The target was a PAS fold-3 domain-containing protein from Rhizobiaceae.

Target sequence: MSDIRRFDAFSGMDLSDAVGFFSWNVQENKVYGDQVFAFIYGVPYRDLESGAPIEQVIVNVDDGDKQRVAKALHESIISGKKCHQSYGITHVDGRRVTVTGQGRCLRDKLGLPSIYTGSVTAVEVGSGAHSGDPLKTHCLEALKIANSRRHALAARYLSSALNVLDGGKKA

Starting nanobody, numbered sequentially along the chain: QLQLVESGGGLVQAGGSLRLSCTASGSTTQMGWFRQGPGKEREFVAVIIWSIGLIYYVDSVKGRFTISRDNAKNTLYLQMNSLKSEDTAVYYCAAVARGSGSDFDYWGKGTRVTVSS

The predicted pose of the binder on its target:
């Protein structure tokens, strides 16, 4: 029954123009970030305290932006030049964040890529383009109600419907 | 103690090719090739960071050398093409052990590559 509280916490935060800071130990593949960073990317803050893999951080970056952002990041690591990119993130619950991110990769004493440091700014925070899908929106609201009433069977069917509506529930 | 065993060095004419191999006895977070030419300091050649698949080359070998891994054999390869006399060096395999930070603390004995002009 606590799932409703998690949705409310995300939907109730106004982080427009908020700045999150991060560092990424490229050699160990551990991303550390603050609470704003955690909210923007939908990564549990506890995971960022111990270091989260970059794959967990970028998983909800919009598919149309993923390859461009990954290529820009890779080129920034190789060159050491500053990376500046804008992209969308769409969370599982439909919440959207438009992000402007920047950073660069520092080198260790051998000249190898080491710590990638930077910041991300939430330029626009909203329900996202998928909130224009009223069937998904209504299913999310109905699931909140089913959970609050402890109606396990209804919640199971609504969760299954949401998996179908995600268009590729694999992964 | 992580052990690294190299092979594949030798004498080759300029323009030729060689393939170096390095087998690691344990888990690593990075592996790579370094070289030391006559009267020169040791320099990195190519490094793989396993966790993200990043491959990084020194500029002087880009397009000529290719690093790769056989995960099943825990073996790192360096394919060296279009060899030049300035590639003459002792080539060392080096690694960062899992759990030991980011320092290359483990080194092979080296394998000599001589490129004749």
């Amino acid at each position: 029954m606590s799932d409703i509280r998690r949705f409310d916490a995300f939907s109730g935060m106004d982080l427009s123009d908020a700045v999150g800071f991060f560092s990424w130990n490229v050699q160990e593949n551990k991303v550390y970030g603050d609470q704003v960073f955690a909210f923007i990317y939908g990564v549990p803050y506890r995971d960022l305290e111990s270091g989260a893999p970059i794959e967990q951080v970028i998983v909800n970056v919009d598919d149309g932006d993923k390859q461009r952002v990954a290529k820009a990041l890779h080129e920034s690591i190789i060159s050491g030049k500053k990376c500046h990119q804008s992209y969308g993130i769409t969370h599982v619950d439909g919440r959207r964040v438009t992000v402007t991110g920047q950073g660069r990769c520092l080198r260790d004493k051998l000249g190898l890529p080491s710590i990638y440091t930077g910041s991300v700014t939430a330029v626009e925070v909203g329900s996202g383009a998928h909130s224009g899908d009223p069937l998904k929106t209504h299913c999310l609201e109905a699931l909140k109600i089913a959970n609050s009433r402890r109606h396990a069977l209804a919640a199971r069917y609504l969760s299954s419907a949401l998996n179908v509506l995600d268009g590729g529930k694999k992964a | 103690q992580l052990q690294l065993v190299e092979s594949g060095g030798g004498l080759v004419q300029a323009g030729g090719s060689l393939r170096l191999s390095c087998t690691a006895s344990g888990s690593t977070t990075q592996m790579g090739w370094f070289r030391q030419g006559p009267g020169k300091e040791r320099e990195f050649v190519a490094v793989i960071i396993w966790s993200i698949g990043l491959i990084y080359y020194v500029d002087s070998v880009k397009g000529r050398f290719t690093i790769s891994r056989d995960n099943a054999k825990n073996t790192l390869y360096l394919q060296m093409n279009s060899l030049k006399s300035e590639d003459t060096a002792v080539y060392y395999c080096a690694a960062v052990a899992r759990g030991s930070g980011s320092d290359f603390d483990y080194w092979g004995k080296g394998t000599r590559v001589t490129v004749s002009s």

Every structure and binding effect described here was predicted by computation, not measured.

## Variant 1: Position 29

The replacement p.Thr29Asn altered a threonine in the binder's first hypervariable loop that only grazed target Gln27. Predicted binding was essentially unchanged, and the starting design remained the template, the best design so far. The asparagine found no lasting partner, suggesting that the original contact had contributed little.

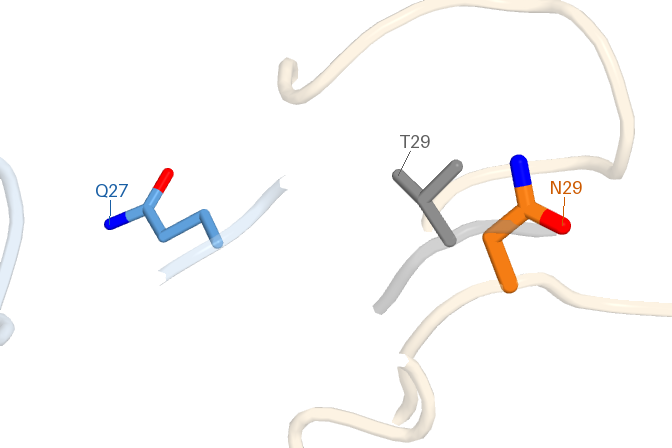
The p.Thr29Asn site, with the old side chain in gray, the new one in orange and target Gln27 in blue. The close-ups each come from a single predicted structure, whose polar contacts are dashed; a bond that most other predictions lack is treated as absent in the text.

## Variant 2: Positions 29, 51 and 104

This variant combined p.Thr29His, p.Ser51Trp and p.Phe104Tyr. In the template, Thr29 brushed target Gln27, Ser51 in the second loop met target Asn29, and Phe104 in the third lay against target Leu110 and Leu112. Predicted binding was much weaker. No reliable complex emerged. Tryptophan may have been too bulky for the serine's place, but the three effects could not be separated.

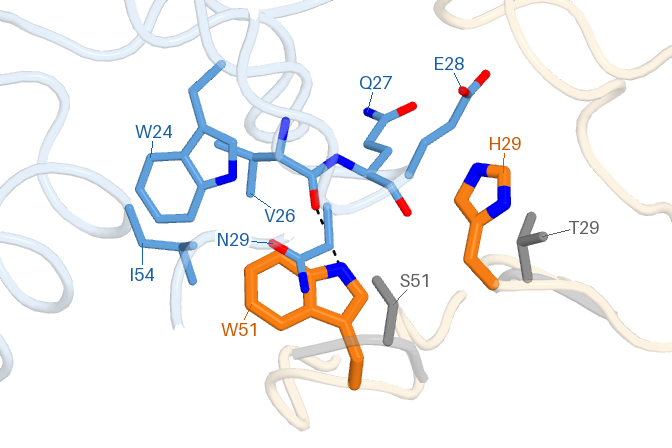
Replacements p.Ser51Trp and p.Thr29His, with target residues including Gln27 and Asn29.

## Variant 3: Position 54

Binder Leu54, which nestled against target Ile77, Ile78 and Pro113, was changed by p.Leu54Gln. The variant ranked far lower than the template and could not be placed on the target with confidence. Glutamine is close to leucine in size, so the likely cost was burying a polar amide against nonpolar side chains.

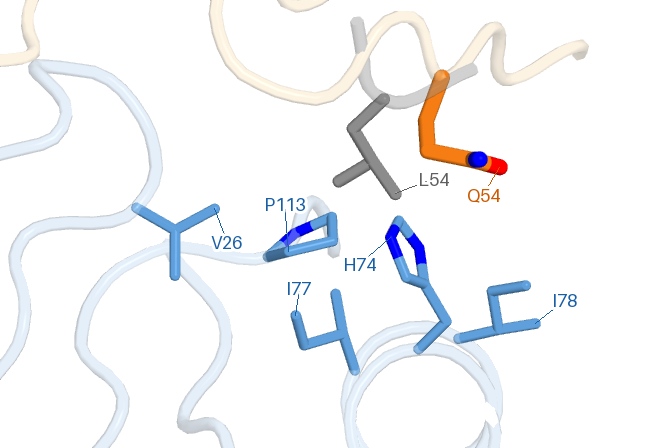
The p.Leu54Gln site beside target Ile77, Ile78 and Pro113.

## Variant 4: Position 56

The replacement p.Tyr56Trp enlarged a binder residue that touched target Ile78, Arg107, Leu112 and Pro113 and formed a hydrogen bond with that arginine. It was computed to be highly unfavorable. The binding geometry became uncertain. Although aromatic, tryptophan has a broader ring system and no hydroxyl, so it probably reproduced neither the fit nor the hydrogen bond.

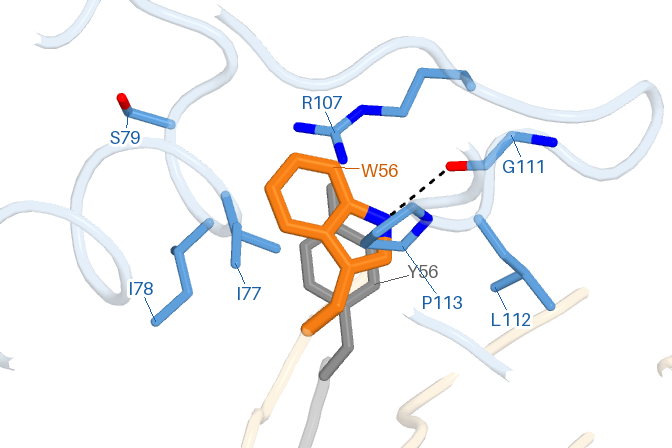
The p.Tyr56Trp site among target Ile78, Arg107, Leu112 and Pro113.

## Variant 5: Positions 52, 54 and 104

Next, p.Ile52Leu, p.Leu54Tyr and p.Phe104Trp were made together. Binder Ile52 had contacted target Trp24, Val26 and Asn29, while binder Leu54 and Phe104 covered the nonpolar patches around target Ile78 and Leu110, respectively. The variant was predicted to bind far worse. Its contacts could not be assigned reliably. Larger rings or altered branching may have spoiled the packing, though no single replacement could be blamed.

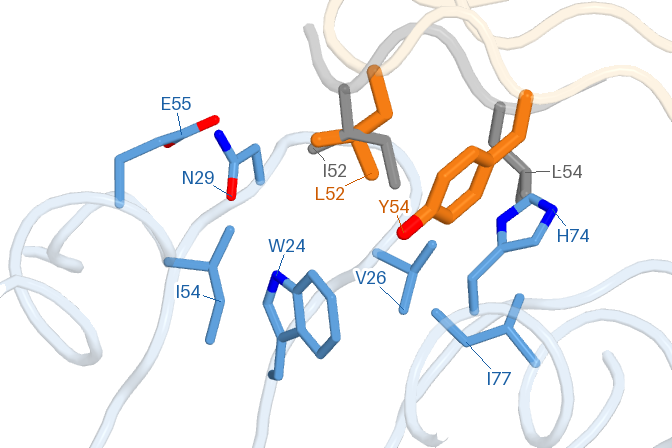
Replacements p.Leu54Tyr and p.Ile52Leu, with target Trp24, Val26, Asn29 and Ile77.

## Variant 6: Position 30

Binder Gln30 rested against target Gln27 before the replacement p.Gln30Met. The variant ranked about level with the template and was not retained. Methionine kept the same contact, as might be expected of another long, flexible side chain. Elsewhere, binder Ser51 gained a hydrogen bond to the backbone of target Gln27, perhaps offsetting packing lost at target Trp24, Asn29 and Ile77.

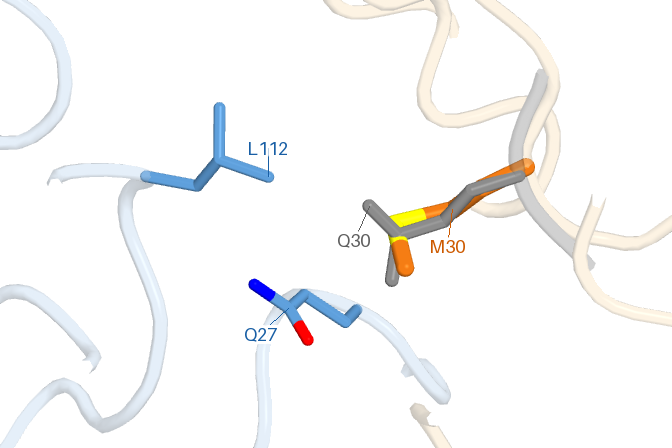
The p.Gln30Met site with target Gln27 and Leu112.

## Variant 7: Position 56

With p.Tyr56Glu, an acidic side chain replaced the binder tyrosine that linked target Arg107 to the neighboring nonpolar surface. The change was expected to reduce affinity. No dependable model of the complex resulted. Glutamate can pair with arginine, but any such attraction apparently could not make up for the ring's packing against target Ile78, Leu112 and Pro113.

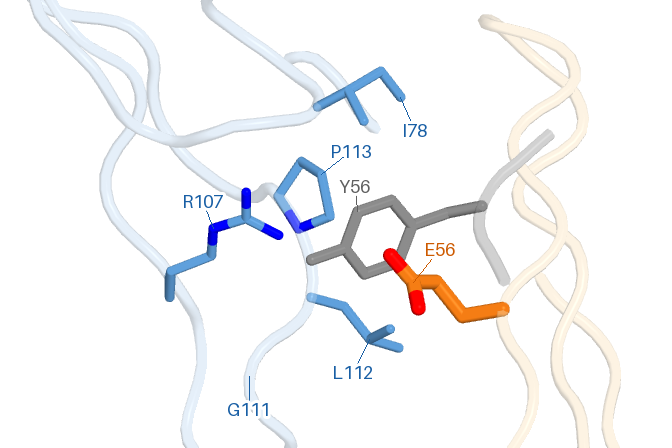
The p.Tyr56Glu site with target Ile78, Arg107, Leu112 and Pro113.

## Variant 8: Positions 30, 51 and 104

The replacements p.Gln30Leu, p.Ser51Gln and p.Phe104Val altered the binder's contacts with target Gln27, Asn29 and the Leu110 and Leu112 pair, respectively. Together they were computed to be strongly unfavorable, and the binder's placement was left unresolved. Valine may have been too short to reach the leucines, or glutamine too long for the serine's site, but neither was tested alone.

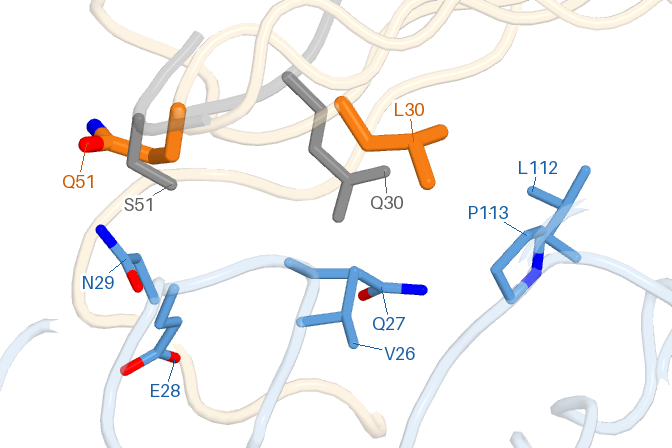
Replacements p.Ser51Gln and p.Gln30Leu near target Gln27 and Asn29.

## Variant 9: Positions 30, 49 and 98

This variant carried p.Gln30Met, p.Ile49Tyr and p.Arg98Ala. Binder Gln30 had touched target Gln27, Ile49 in the binder's second loop had touched target Val26 and Gln27, and Arg98 in its third had no consistent partner. Predicted binding was much stronger, and the variant became the template.

Binder Tyr49 kept the isoleucine's contacts and also reached target Pro113, packing against it and forming a hydrogen bond to its backbone. Binder Met30 still met target Gln27, Ala98 remained without a partner, and binder Ser51 gained a hydrogen bond to target Asn29. The tyrosine's longer reach and polar tip offered the likeliest explanation, although this variant alone could not establish it.

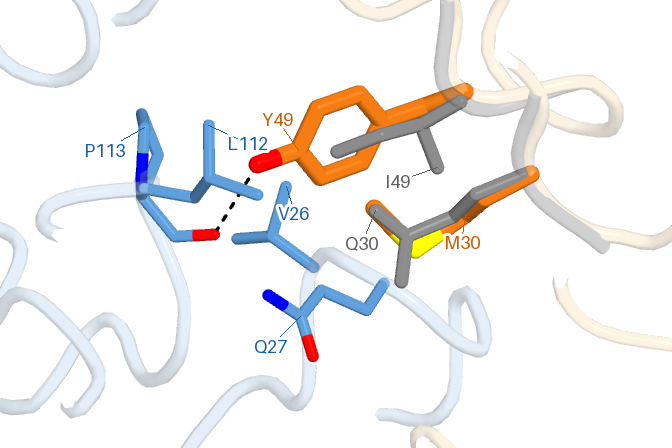
Replacements p.Ile49Tyr and p.Gln30Met, with target Val26, Gln27, Leu112 and Pro113.

## Variant 10: Positions 30, 49 and 102

The new template received p.Met30Lys, p.Tyr49Ile and p.Ser102Gly. Its Met30 lay against target Gln27, its Ser102 skimmed the same residue, and its Tyr49 bridged target Val26, Gln27 and Pro113. The variant ranked far lower. It yielded no trustworthy arrangement of the two proteins. Loss of the tyrosine bridge was a plausible cause, but the added charge or a more flexible third loop could also have contributed.

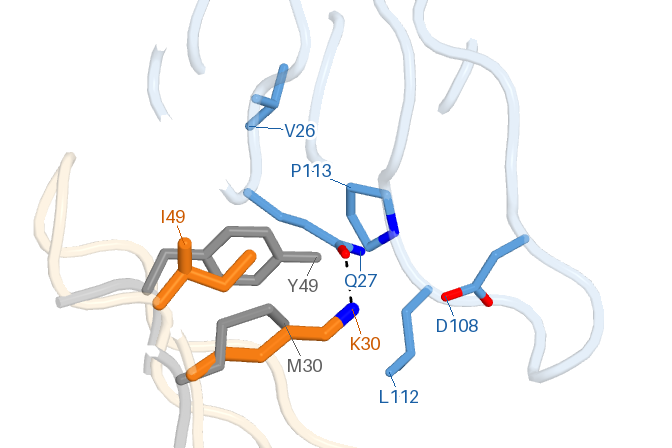
Replacements p.Tyr49Ile and p.Met30Lys beside target Val26, Gln27 and Pro113.

## Variant 11: Position 56

The replacement p.Tyr56Leu put an aliphatic side chain where the binder's tyrosine had engaged target Ile78, Arg107, Leu112 and Pro113. It was expected to reduce affinity sharply. The complex was too uncertain for contacts to be read. Hydrophobicity alone seemed insufficient here, since leucine lacks both the flat ring and the hydroxyl that reached the arginine.

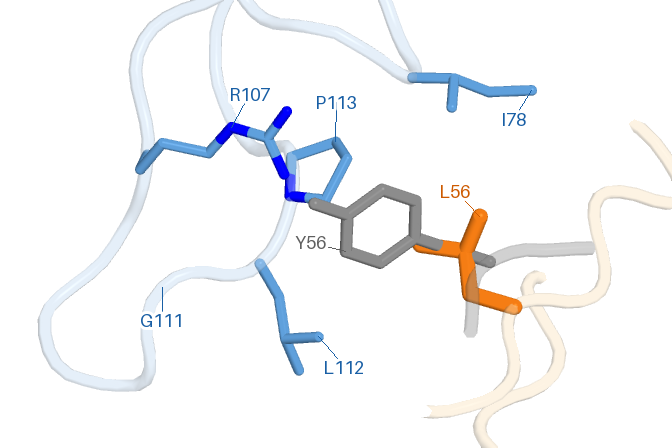
The p.Tyr56Leu site beside target Ile78, Arg107, Leu112 and Pro113.

## Variant 12: Position 49

Binder Tyr49, in contact with target Val26, Gln27 and Pro113, was changed alone by p.Tyr49Met. The variant was predicted to bind much worse. Methionine still touched target Gln27 and Pro113 but lost Val26 and the backbone hydrogen bond. Binder Ile52 picked up a contact with target Val26, while binder Ser51 lost its hydrogen bond to target Asn29. Merely reaching the proline was apparently not enough, which pointed to the tyrosine's ring, its hydroxyl or both.

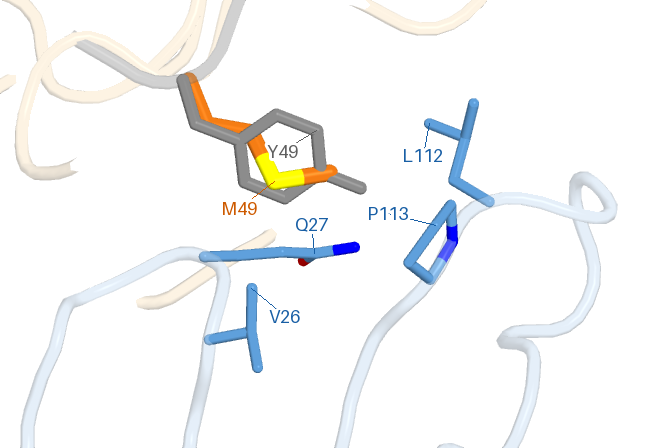
The p.Tyr49Met site with target Val26, Gln27, Leu112 and Pro113.

## Variant 13: Position 30

The reversion p.Met30Gln removed the binder methionine that lay against target Gln27. It was computed to be about neutral, so the template kept Met30. Glutamine made the same contact, and binder Ser102 also settled against target Gln27. The gain in variant 9 therefore seemed to owe little to methionine, leaving p.Ile49Tyr and possibly p.Arg98Ala to account for it.

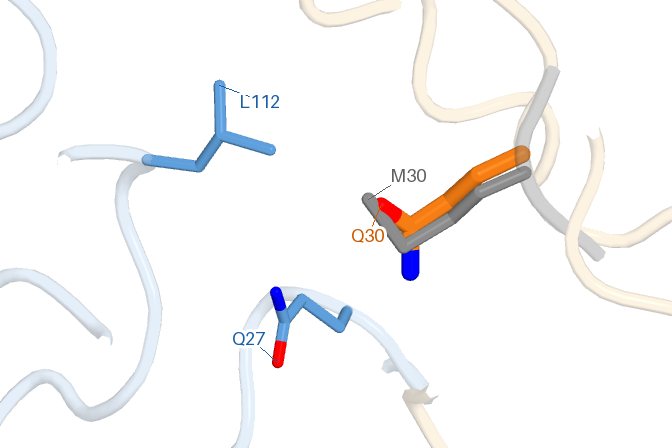
The p.Met30Gln site beside target Gln27 and Leu112.

## Variant 14: Position 50

The replacement p.Trp50Ile shrank a residue in the binder's second loop that had no persistent contact with the target. It was expected to enhance affinity, and the variant became the template. Isoleucine made no persistent contact either, so the contacts did not explain the gain. An effect on the loop carrying binder Tyr49 and Ser51 was possible but unproven.

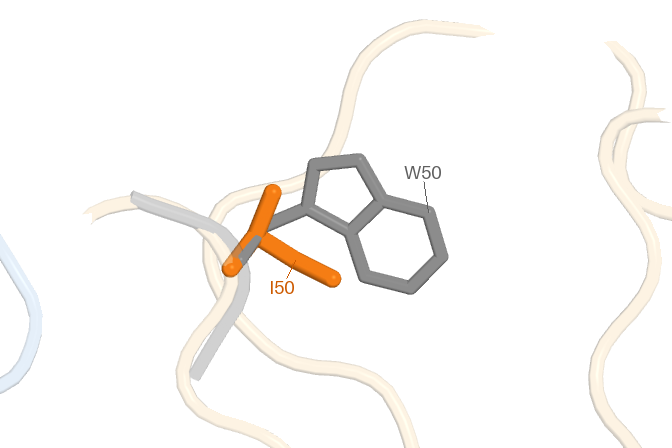
The p.Trp50Ile site, with no target residue near enough to be drawn.

## Variant 15: Position 56

In p.Tyr56Ile, a branched aliphatic residue replaced the binder tyrosine that spanned target Ile78, Arg107, Leu112 and Pro113. Predicted binding was weaker. Isoleucine held on to target Leu112 and Pro113 but lost Ile78 and Arg107, including the hydrogen bond. Binder Leu54 also parted from target Ile77, and binder Phe104 from target Leu112, suggesting that the shorter side chain loosened the surrounding interface.

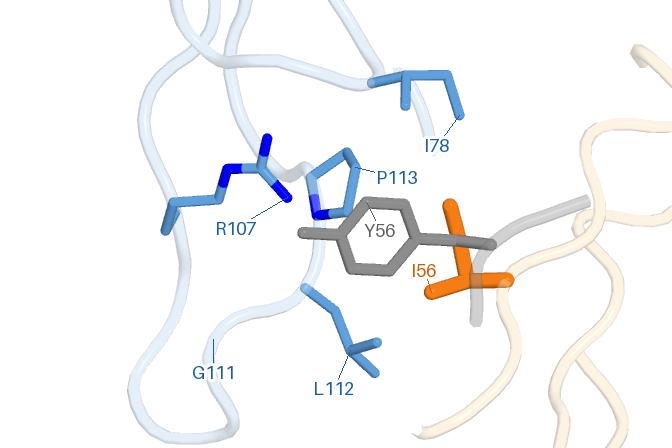
The p.Tyr56Ile site among target Ile78, Arg107, Leu112 and Pro113.

## The final design and its lessons

The best design was variant 14, which carried p.Gln30Met, p.Ile49Tyr, p.Trp50Ile and p.Arg98Ala. It was predicted to bind far better than the starting nanobody, and its interface was modelled with confidence.

Final sequence: QLQLVESGGGLVQAGGSLRLSCTASGSTTMMGWFRQGPGKEREFVAVIYISIGLIYYVDSVKGRFTISRDNAKNTLYLQMNSLKSEDTAVYYCAAVAAGSGSDFDYWGKGTRVTVSS

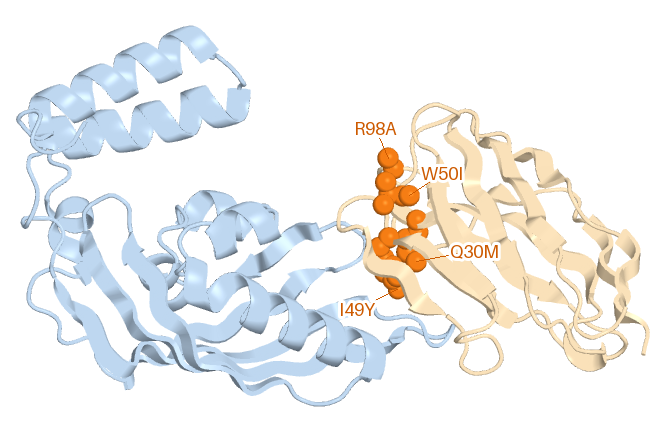
The final complex, with the target in pale blue, the binder in pale orange and side chains that differ from the start as orange spheres.

The predictions favored tyrosine at binder positions 49 and 56, each combining ring packing around target Pro113 with a hydrogen bond, the first to that proline's backbone and the second to target Arg107. They also favored nonpolar leucine at binder position 54, against target Ile77 and Ile78.

Around this core, binder Phe34, Phe44, Val47 and Phe104 covered target Leu110 and Leu112, while the binder's small, polar Ser51 and aliphatic Ile52 met the region of target Trp24 and Asn29. Their requirements were less certain, because none was replaced alone. Binder position 29 tolerated threonine or asparagine, and position 30 glutamine or methionine. Isoleucine was preferred to tryptophan at position 50 despite having no lasting target contact.

The changes to avoid, according to the predictions, were methionine at binder position 49, a polar amide at 54, and a larger, acidic or aliphatic residue at 56. At the two tyrosine sites, a hydrophobic substitute was not enough, and the target appeared to reward a ring that both fitted the surface and delivered a hydroxyl to its partner.